Interviewer: A tyrosine sits on a loop beside the strands that make up much of this site on bacterial deoxyuridine 5'-triphosphate nucleotidohydrolase.

The target is: MNADKIMIELKIKLLDESLAMPRYQHEGDAGLDLPSRIDFTLEPGERATIPTGIAVAIPRGYAGFVLIRSGLAARHGISCVNSPGLIDADYRGEIAVIMINTDKREPLHIHRGDRIAQLVIQKVEEATLLRVKELDETARGEGGFGSTGRAS

The starting 72-residue minibinder is: MTEEERRALFQALMIEHNRLENELLRLAGGDFQPPNYAGGDFGPPPFDPKTPEERRAYAEYKEVMRQLKALN

In silico complex, binder last:
């Protein structure tokens, strides 16, 4: 399948100009790396707000999703408390990661500039809601057709 | 204030912010609900402290958040 990339413009404000501009690390990466603005030690079981020093202007029709990097999750048991974090198109505040250390013994030592999360920009749809009494029960998703609106 | 001094102050205030949030969660449990910054919460959450410890911690928390906002 031909993967035509439609490149959106993402305006980025750096609240901490001494941090490097975030980047996609490799061609085709889905996520933009987000740094820690601070040094912080996240103790076992602790949750903390980790600021990134970055604010963005996401275009209408899109949303941002903040995800912990897979290596932090796999090797250190780190997650976001509200994973994935949702950034609406009209949000202009600093992106912060609400991190939790689920490891039972080992702290995570975060250093300023460490890549702690990633931001994925994705097109989103707004659904028109149709209230029904019942949903179709069968393989047709359901009502025998795989369509909505059977209760209309 | 130099950029290095500003960064050090921001760092210290964020550490204190996180300490106070955890303290309020410990003292008040579900009665204290930390802000969801990504969801558009921009200031200290509403909270009705019931004990002297809660009142002191929440007052300090609000002041730390005020200072953090002023640094951004």
């Amino acid at each position: 399948m031909n993967a035509d990339k439609i490149m959106i413009e993402l305006k980025i404000k750096l609240l901490d100009e001494s941090l490097a501009m975030p980047r996609y690390q490799h061609e085709g990466d889905a996520g933009l790396d987000l740094p820690s603005r601070i040094d912080f030690t996240l103790e076992p079981g602790e949750r903390a707000t980790i600021p990134t020093g970055i604010a963005v202007a996401i275009p209408r029709g899109y949303a941002g999703f903040v995800l912990i990097r897979s290596g932090l999750a796999a090797r250190h048991g780190i997650s976001c408390v509200n994973s994935p974090g949702l950034i609406d198109a009209d949000y202009r505040g600093e992106i912060a990661v609400i991190m939790i250390n689920t490891d039972k013994r080992e702290p995570l030592h975060i250093h300023r500039g460490d890549r702690i999360a990633q931001l994925v920009i994705q097109k989103v749809e707004e659904a028109t809601l149709l209230r029904v009494k019942e949903l179709d029960e069968t393989a047709r998703g359901e009502g025998g057709f795989g369509s909505t609106g059977r209760a209309s | 204030m130099t950029e290095e001094e500003r960064r050090a102050l921001f760092q210290a205030l964020m550490i204190e912010h996180n300490r106070l949030e955890n303290e309020l969660l410990r003292l008040a449990g579900g009665d204290f609900q930390p802000p969801n910054y990504a969801g558009g919460d921009f200031g200290p959450p509403p909270f009705d402290p019931k004990t002297p410890e809660e009142r002191r911690a929440y007052a300090e928390y609000k002041e730390v958040m005020r200072q953090l906002k002023a640094l951004n």

How are designs judged?

Designer: Every verdict on binding comes from assessing a predicted interface, so structures and outcomes alike are computed, not measured. Each round mutates the template, the best binder so far.

Interviewer: Round one is F10Y+N18R, in the binder's first helix. What do those positions touch?

Designer: F10 rests against target R37, I38 and P51. N18 meets target F40 and A48 and hydrogen-bonds to the T49 backbone. Predicted affinity is far lower, and no reliable pose emerges. Arginine may be too long here, though either mutation could be responsible.

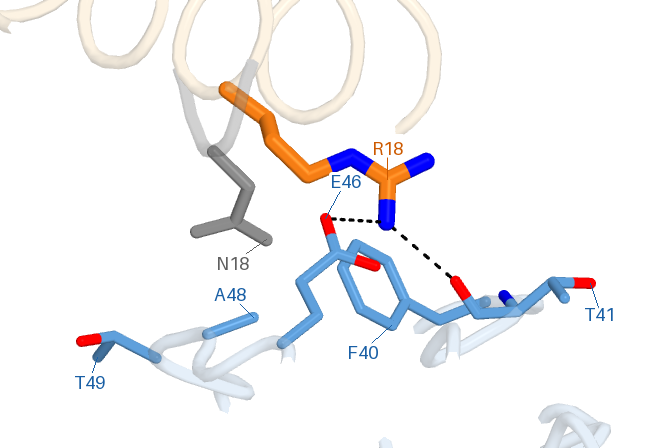
N18R near target F40, A48 and T49, with the old side chain gray, the new orange and the target blue. In every panel, a dashed line is a polar contact in that particular model; only those that persist from model to model count as bonds in the text.

Interviewer: What about A38P, in the binder's loop?

Designer: A38 grazes target L86 and I87. Predicted affinity is about unchanged, so the template stays. Proline settles against target G85 and I87, apparently adding little.

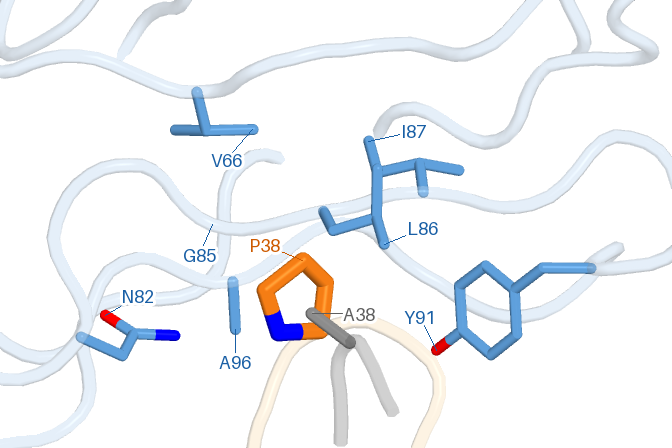
A38P near target G85, L86 and I87.

Interviewer: And N18Y alone?

Designer: This replaces the asparagine bonded to the target's T49 backbone. The calculation strongly disfavors it and cannot place the binder confidently. A bulky ring probably cannot reproduce the small amide's fit.

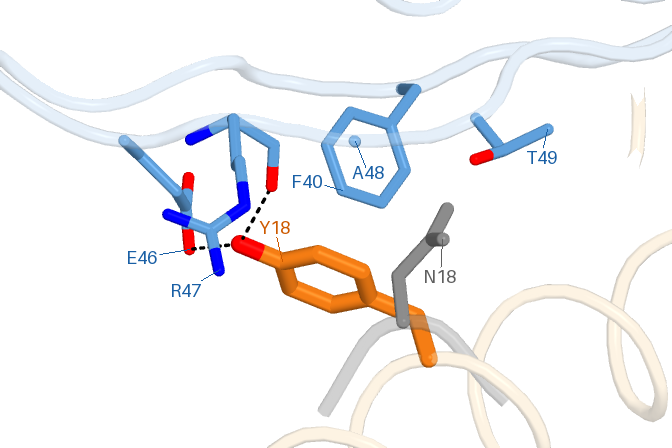
N18Y near target F40, A48 and T49.

Interviewer: How does F10W+M14W fare?

Designer: Both old residues touch target I38 and P51, with F10 also reaching R37 and M14 reaching T49. Predicted affinity is lower. W10 keeps its partners and W14 bonds to the target's T49 backbone, but binder N18 loses target F40, and binder N22 and L25 lose contacts with target R47. The larger rings may lever the helix away.

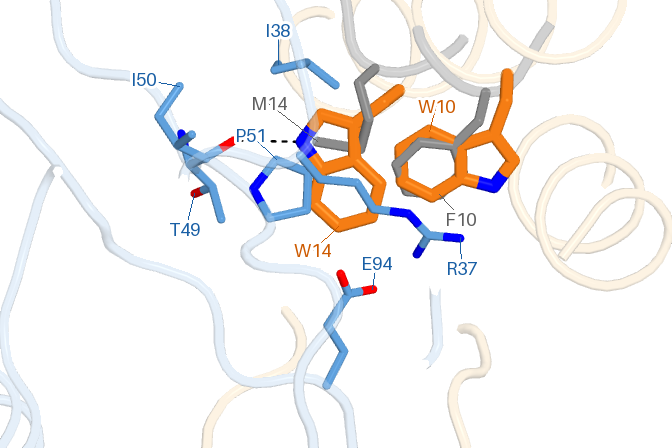
F10W+M14W near target I38, T49 and P51.

Interviewer: Round five is R7Y+F10L+N18G+N22S.

Designer: Besides the F10 and N18 contacts, this involves R7, which bonds to target S18 and lies against R112, and N22, which bonds to target E46 and the R47 backbone. The set is heavily disfavored by the calculation, with no dependable pose. Removing several hydrogen-bonding groups together is a plausible cause.

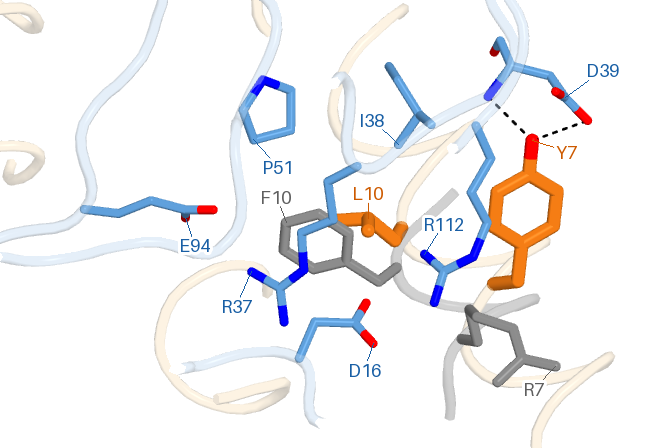
R7Y+F10L near target R37, I38 and R112.

Interviewer: What happens with H17Y?

Designer: H17 only brushes target T49. Predicted affinity is higher, and this becomes the template. Y17 has no lasting target contact, so the benefit may be indirect. In the binder's loop, Y37 gains a hydrogen bond to target E94, and the A38 backbone gains one to target Y91, while binder M14, L25 and F42 lose some packing.

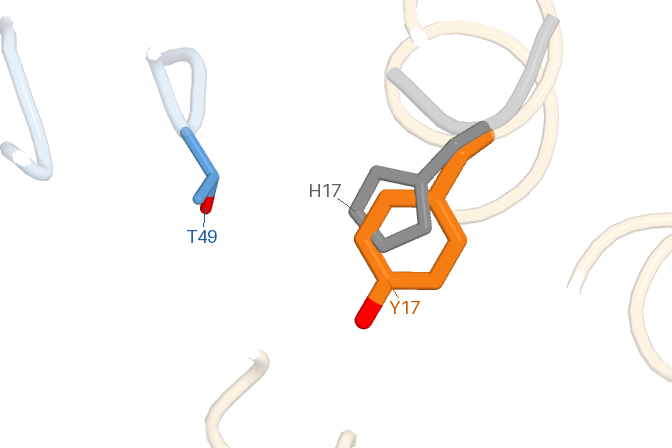
H17Y near target T49.

Interviewer: And A38P on this template?

Designer: A38 now bonds through its backbone to target Y91. The calculation has no real preference, so alanine stays. Proline retains the bond and meets target I95 and A96, but those added contacts bring no evident gain.

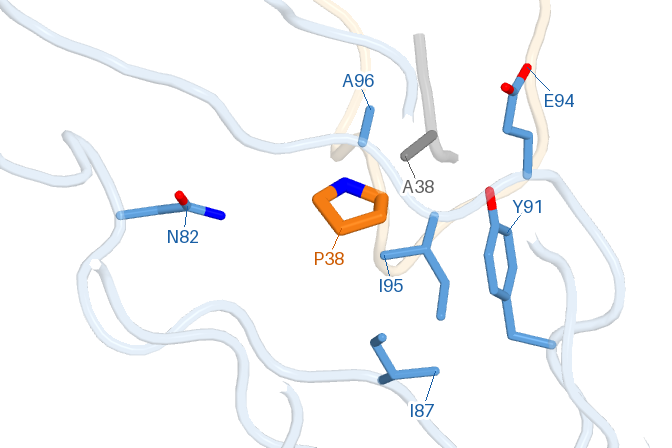
A38P near target Y91, I95 and A96.

Interviewer: Round eight is L25I+G40I.

Designer: L25 now just skims target R47, and G40 has no steady partner. The pair is favored by the calculation and carried forward. I25 presses against target R47. I40 lies on target E94 and A96, its backbone bonding to Y91 and the E94 backbone. Binder N36 gains a backbone bond to target N82, although binder Y37 loses contacts. A branched residue replacing flexible glycine may steady the loop along the target's strand, but neither mutation is tested alone.

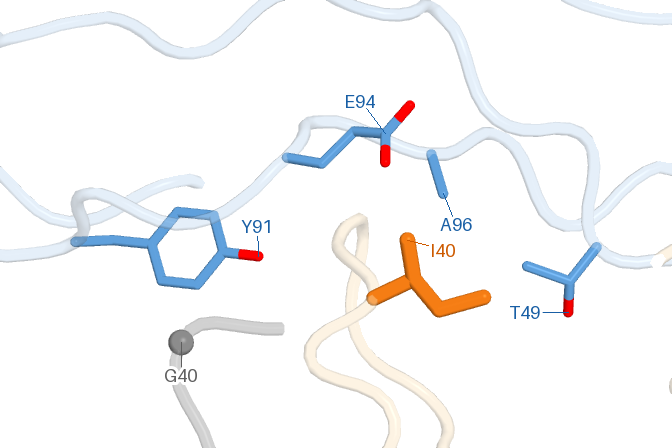
G40I near target Y91, E94 and A96, with the old binder laid onto the new pose.

Interviewer: What of Q11N+I15V+N36T+A38P?

Designer: Q11 touches target I38 and bonds to the D39 backbone, while I15 sits on target F40. N36 bonds through its backbone to target N82, and A38 meets target V66 and G85 and pairs backbones with A96. Predicted affinity is higher, so all four join the template. Those hydrogen bonds survive, V15 still covers target F40, and P38 contacts target G85 and L86. Binder Y37 gains target Y91 and a bond to the D88 backbone, and binder N22 leans on target E46. Shorter helix side chains and a stiffer loop may seat better together.

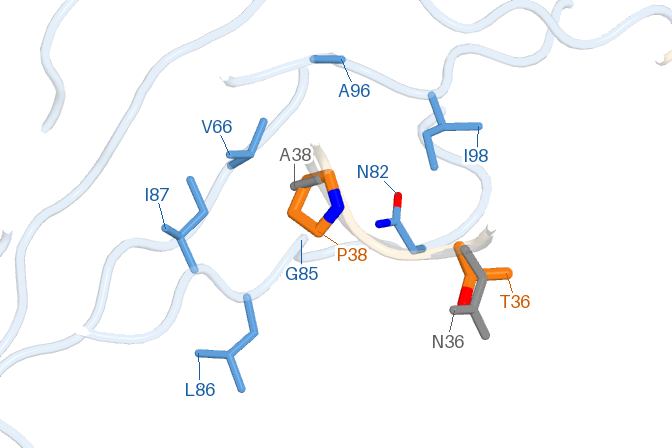
N36T+A38P near target N82, G85, L86 and A96.

Interviewer: Next comes E21S+P35I+Y37T+G39D.

Designer: E21 forms a salt bridge with target R47, which also bonds to the binder's P35 backbone. Y37 engages target D88 and Y91, and G39 lightly touches the target around E94. Predicted affinity is much lower. S21, I35 and T37 hold no steady contacts, D39 makes only glancing ones, and binder P38 loses its packing. Giving up both the charge pair and the aromatic contact probably contributes.

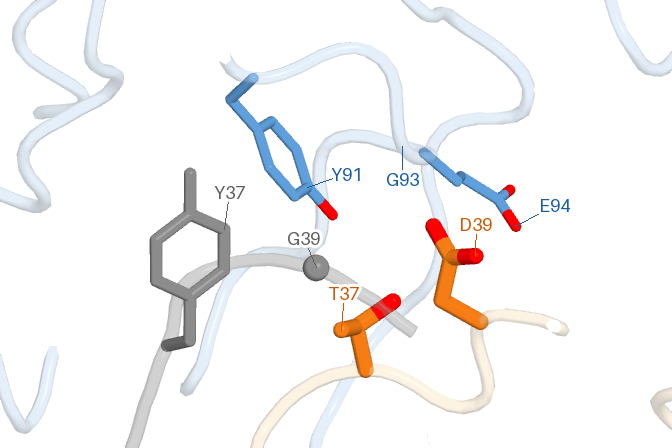
Y37T+G39D near target Y91, G93 and E94, with the old binder laid onto the new pose.

Interviewer: And I25Y+I40Y?

Designer: I25 rests on target R47. I40 fits against target P51, E94 and A96 while making its backbone bonds. The calculation disfavors the pair. Y25 scarcely reaches target R47, and Y40 has only a hydrogen bond to target E94. Binder T36 and Y37 lose their bonds too, suggesting that the added bulk displaces the loop.

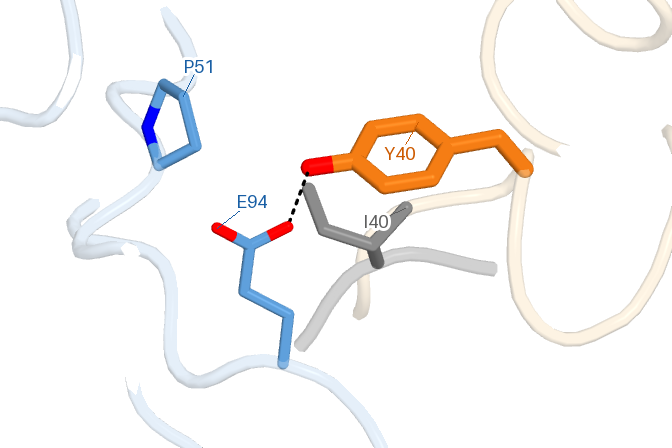
I40Y near target P51 and E94, with the old binder laid onto the new pose.

Interviewer: Round twelve is F10N.

Designer: F10 still covers target R37, I38 and P51. Predicted affinity is lower. N10 only grazes the first two, and binder N72 loses its bond to target E94. A small polar group seems a poor match for this largely nonpolar patch.

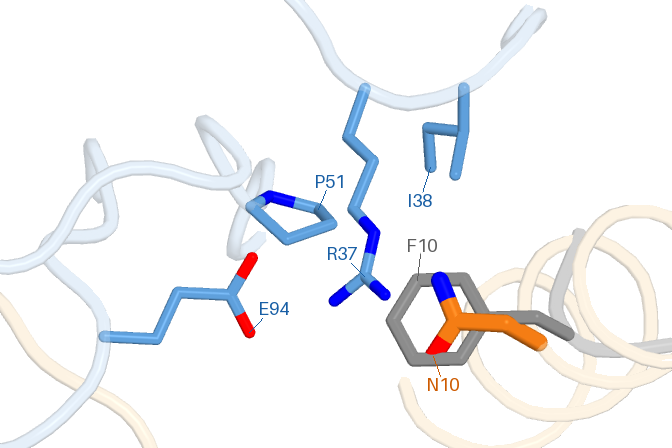
F10N near target R37, I38 and P51.

Interviewer: What about F10N+N72D?

Designer: This also changes the binder's terminal asparagine, which bonds to target R37 and E94. The calculation strongly disfavors the combination. N10 bonds to target R37, but D72 has no stable partner, the pose shifts and loop contacts disappear. Since F10N alone costs less, N72D appears to add harm, perhaps through repulsion from target E94.

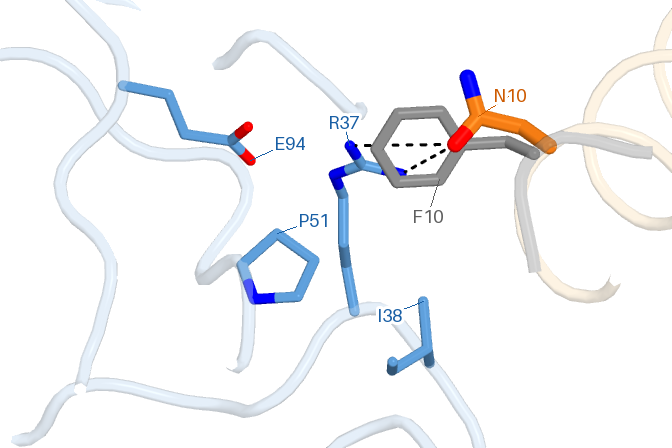
F10N near target R37, P51 and E94.

Interviewer: How about V15R+I40Y?

Designer: V15 touches target F40, and I40 holds the loop against target P51, E94 and A96. Predicted affinity is far lower. R15 still meets target F40, while Y40 again has just a bond to target E94, and neighboring loop bonds vanish. That repeated pattern casts suspicion on I40Y without isolating it.

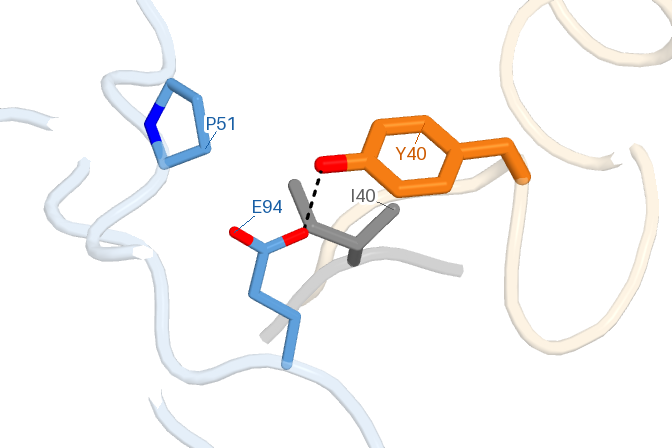
I40Y near target P51 and E94, with the old binder laid onto the new pose.

Interviewer: And Y17E+N18T+N22Q+I40L?

Designer: Y17 brushes target T49, N18 and N22 bond to the target backbone at T49 and R47, and I40 has its loop contacts. This is sharply disfavored by the calculation, which finds no trustworthy pose. Backbone bonds need precise reach, so altered side-chain lengths may matter, but the four effects cannot be separated.

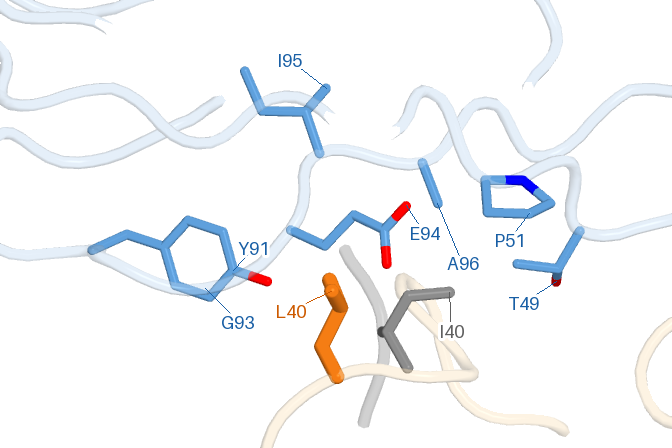
I40L near target P51, E94 and A96, with the variant laid onto the earlier pose.

Interviewer: What does M14F+G39Y do?

Designer: M14 lies on target I38 and P51, and G39 skims target Y91 and E94 through A96. Predicted affinity is lower. F14 adds target T49, but Y39 finds little to touch. Binder N22 loses target E46, and binder Y37 loses its bond to target D88. Larger rings may again disturb the fit elsewhere.

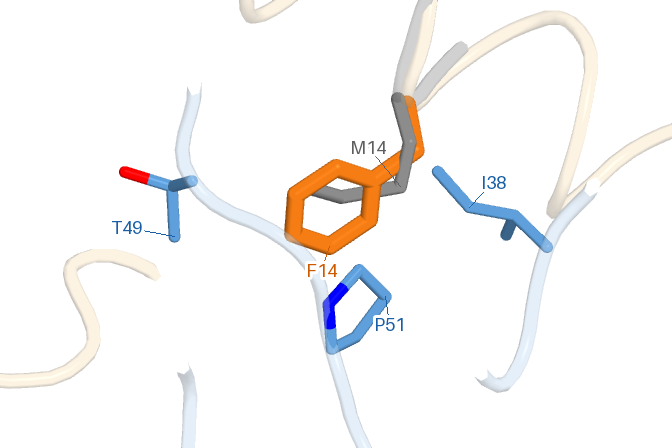
M14F near target I38, T49 and P51.

Interviewer: Which design comes out best overall?

Designer: The template from round nine, carrying Q11N+I15V+H17Y+L25I+N36T+A38P+G40I. Its predicted affinity is far higher than the starting design's, and its interface is modelled confidently.

Its sequence is: MTEEERRALFNALMVEYNRLENELIRLAGGDFQPPTYPGIDFGPPPFDPKTPEERRAYAEYKEVMRQLKALN

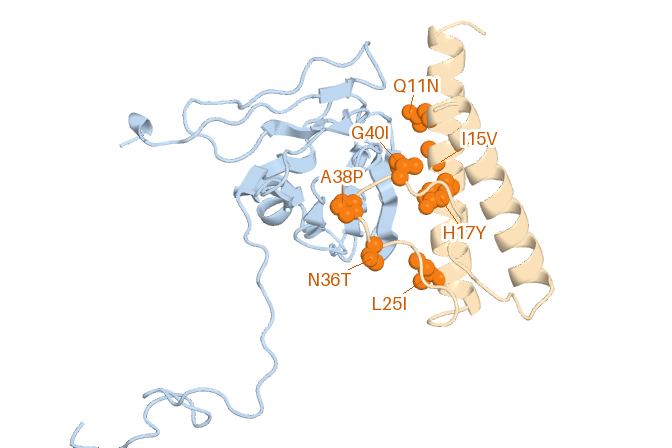
The final complex, with the target pale blue, the binder pale orange and mutated side chains as orange spheres.

Interviewer: So what does this target want from a binder?

Designer: The predictions favor a helix and a loop that both hydrogen-bond to the target's backbone. On the helix, that means short amides at 11, 18 and 22. Around them sit phenylalanine at 10 and methionine at 14 over target I38 and P51, valine at 15 on target F40, and glutamate at 21 and isoleucine at 25 against target R47. Tyrosine at 17 helps without a clear contact.

In the loop, the favored combination is T36, Y37, P38, G39 and I40, spanning the target's N82, Y91 and E94 to A96, with neutral N72 at the binder's end. The predictions argue against a bulky ring at 18, a small polar residue at 10 and an acid at 72. Less certainly, because they occur only in combinations, large aromatics at 14, 25, 39 and 40 are also best avoided.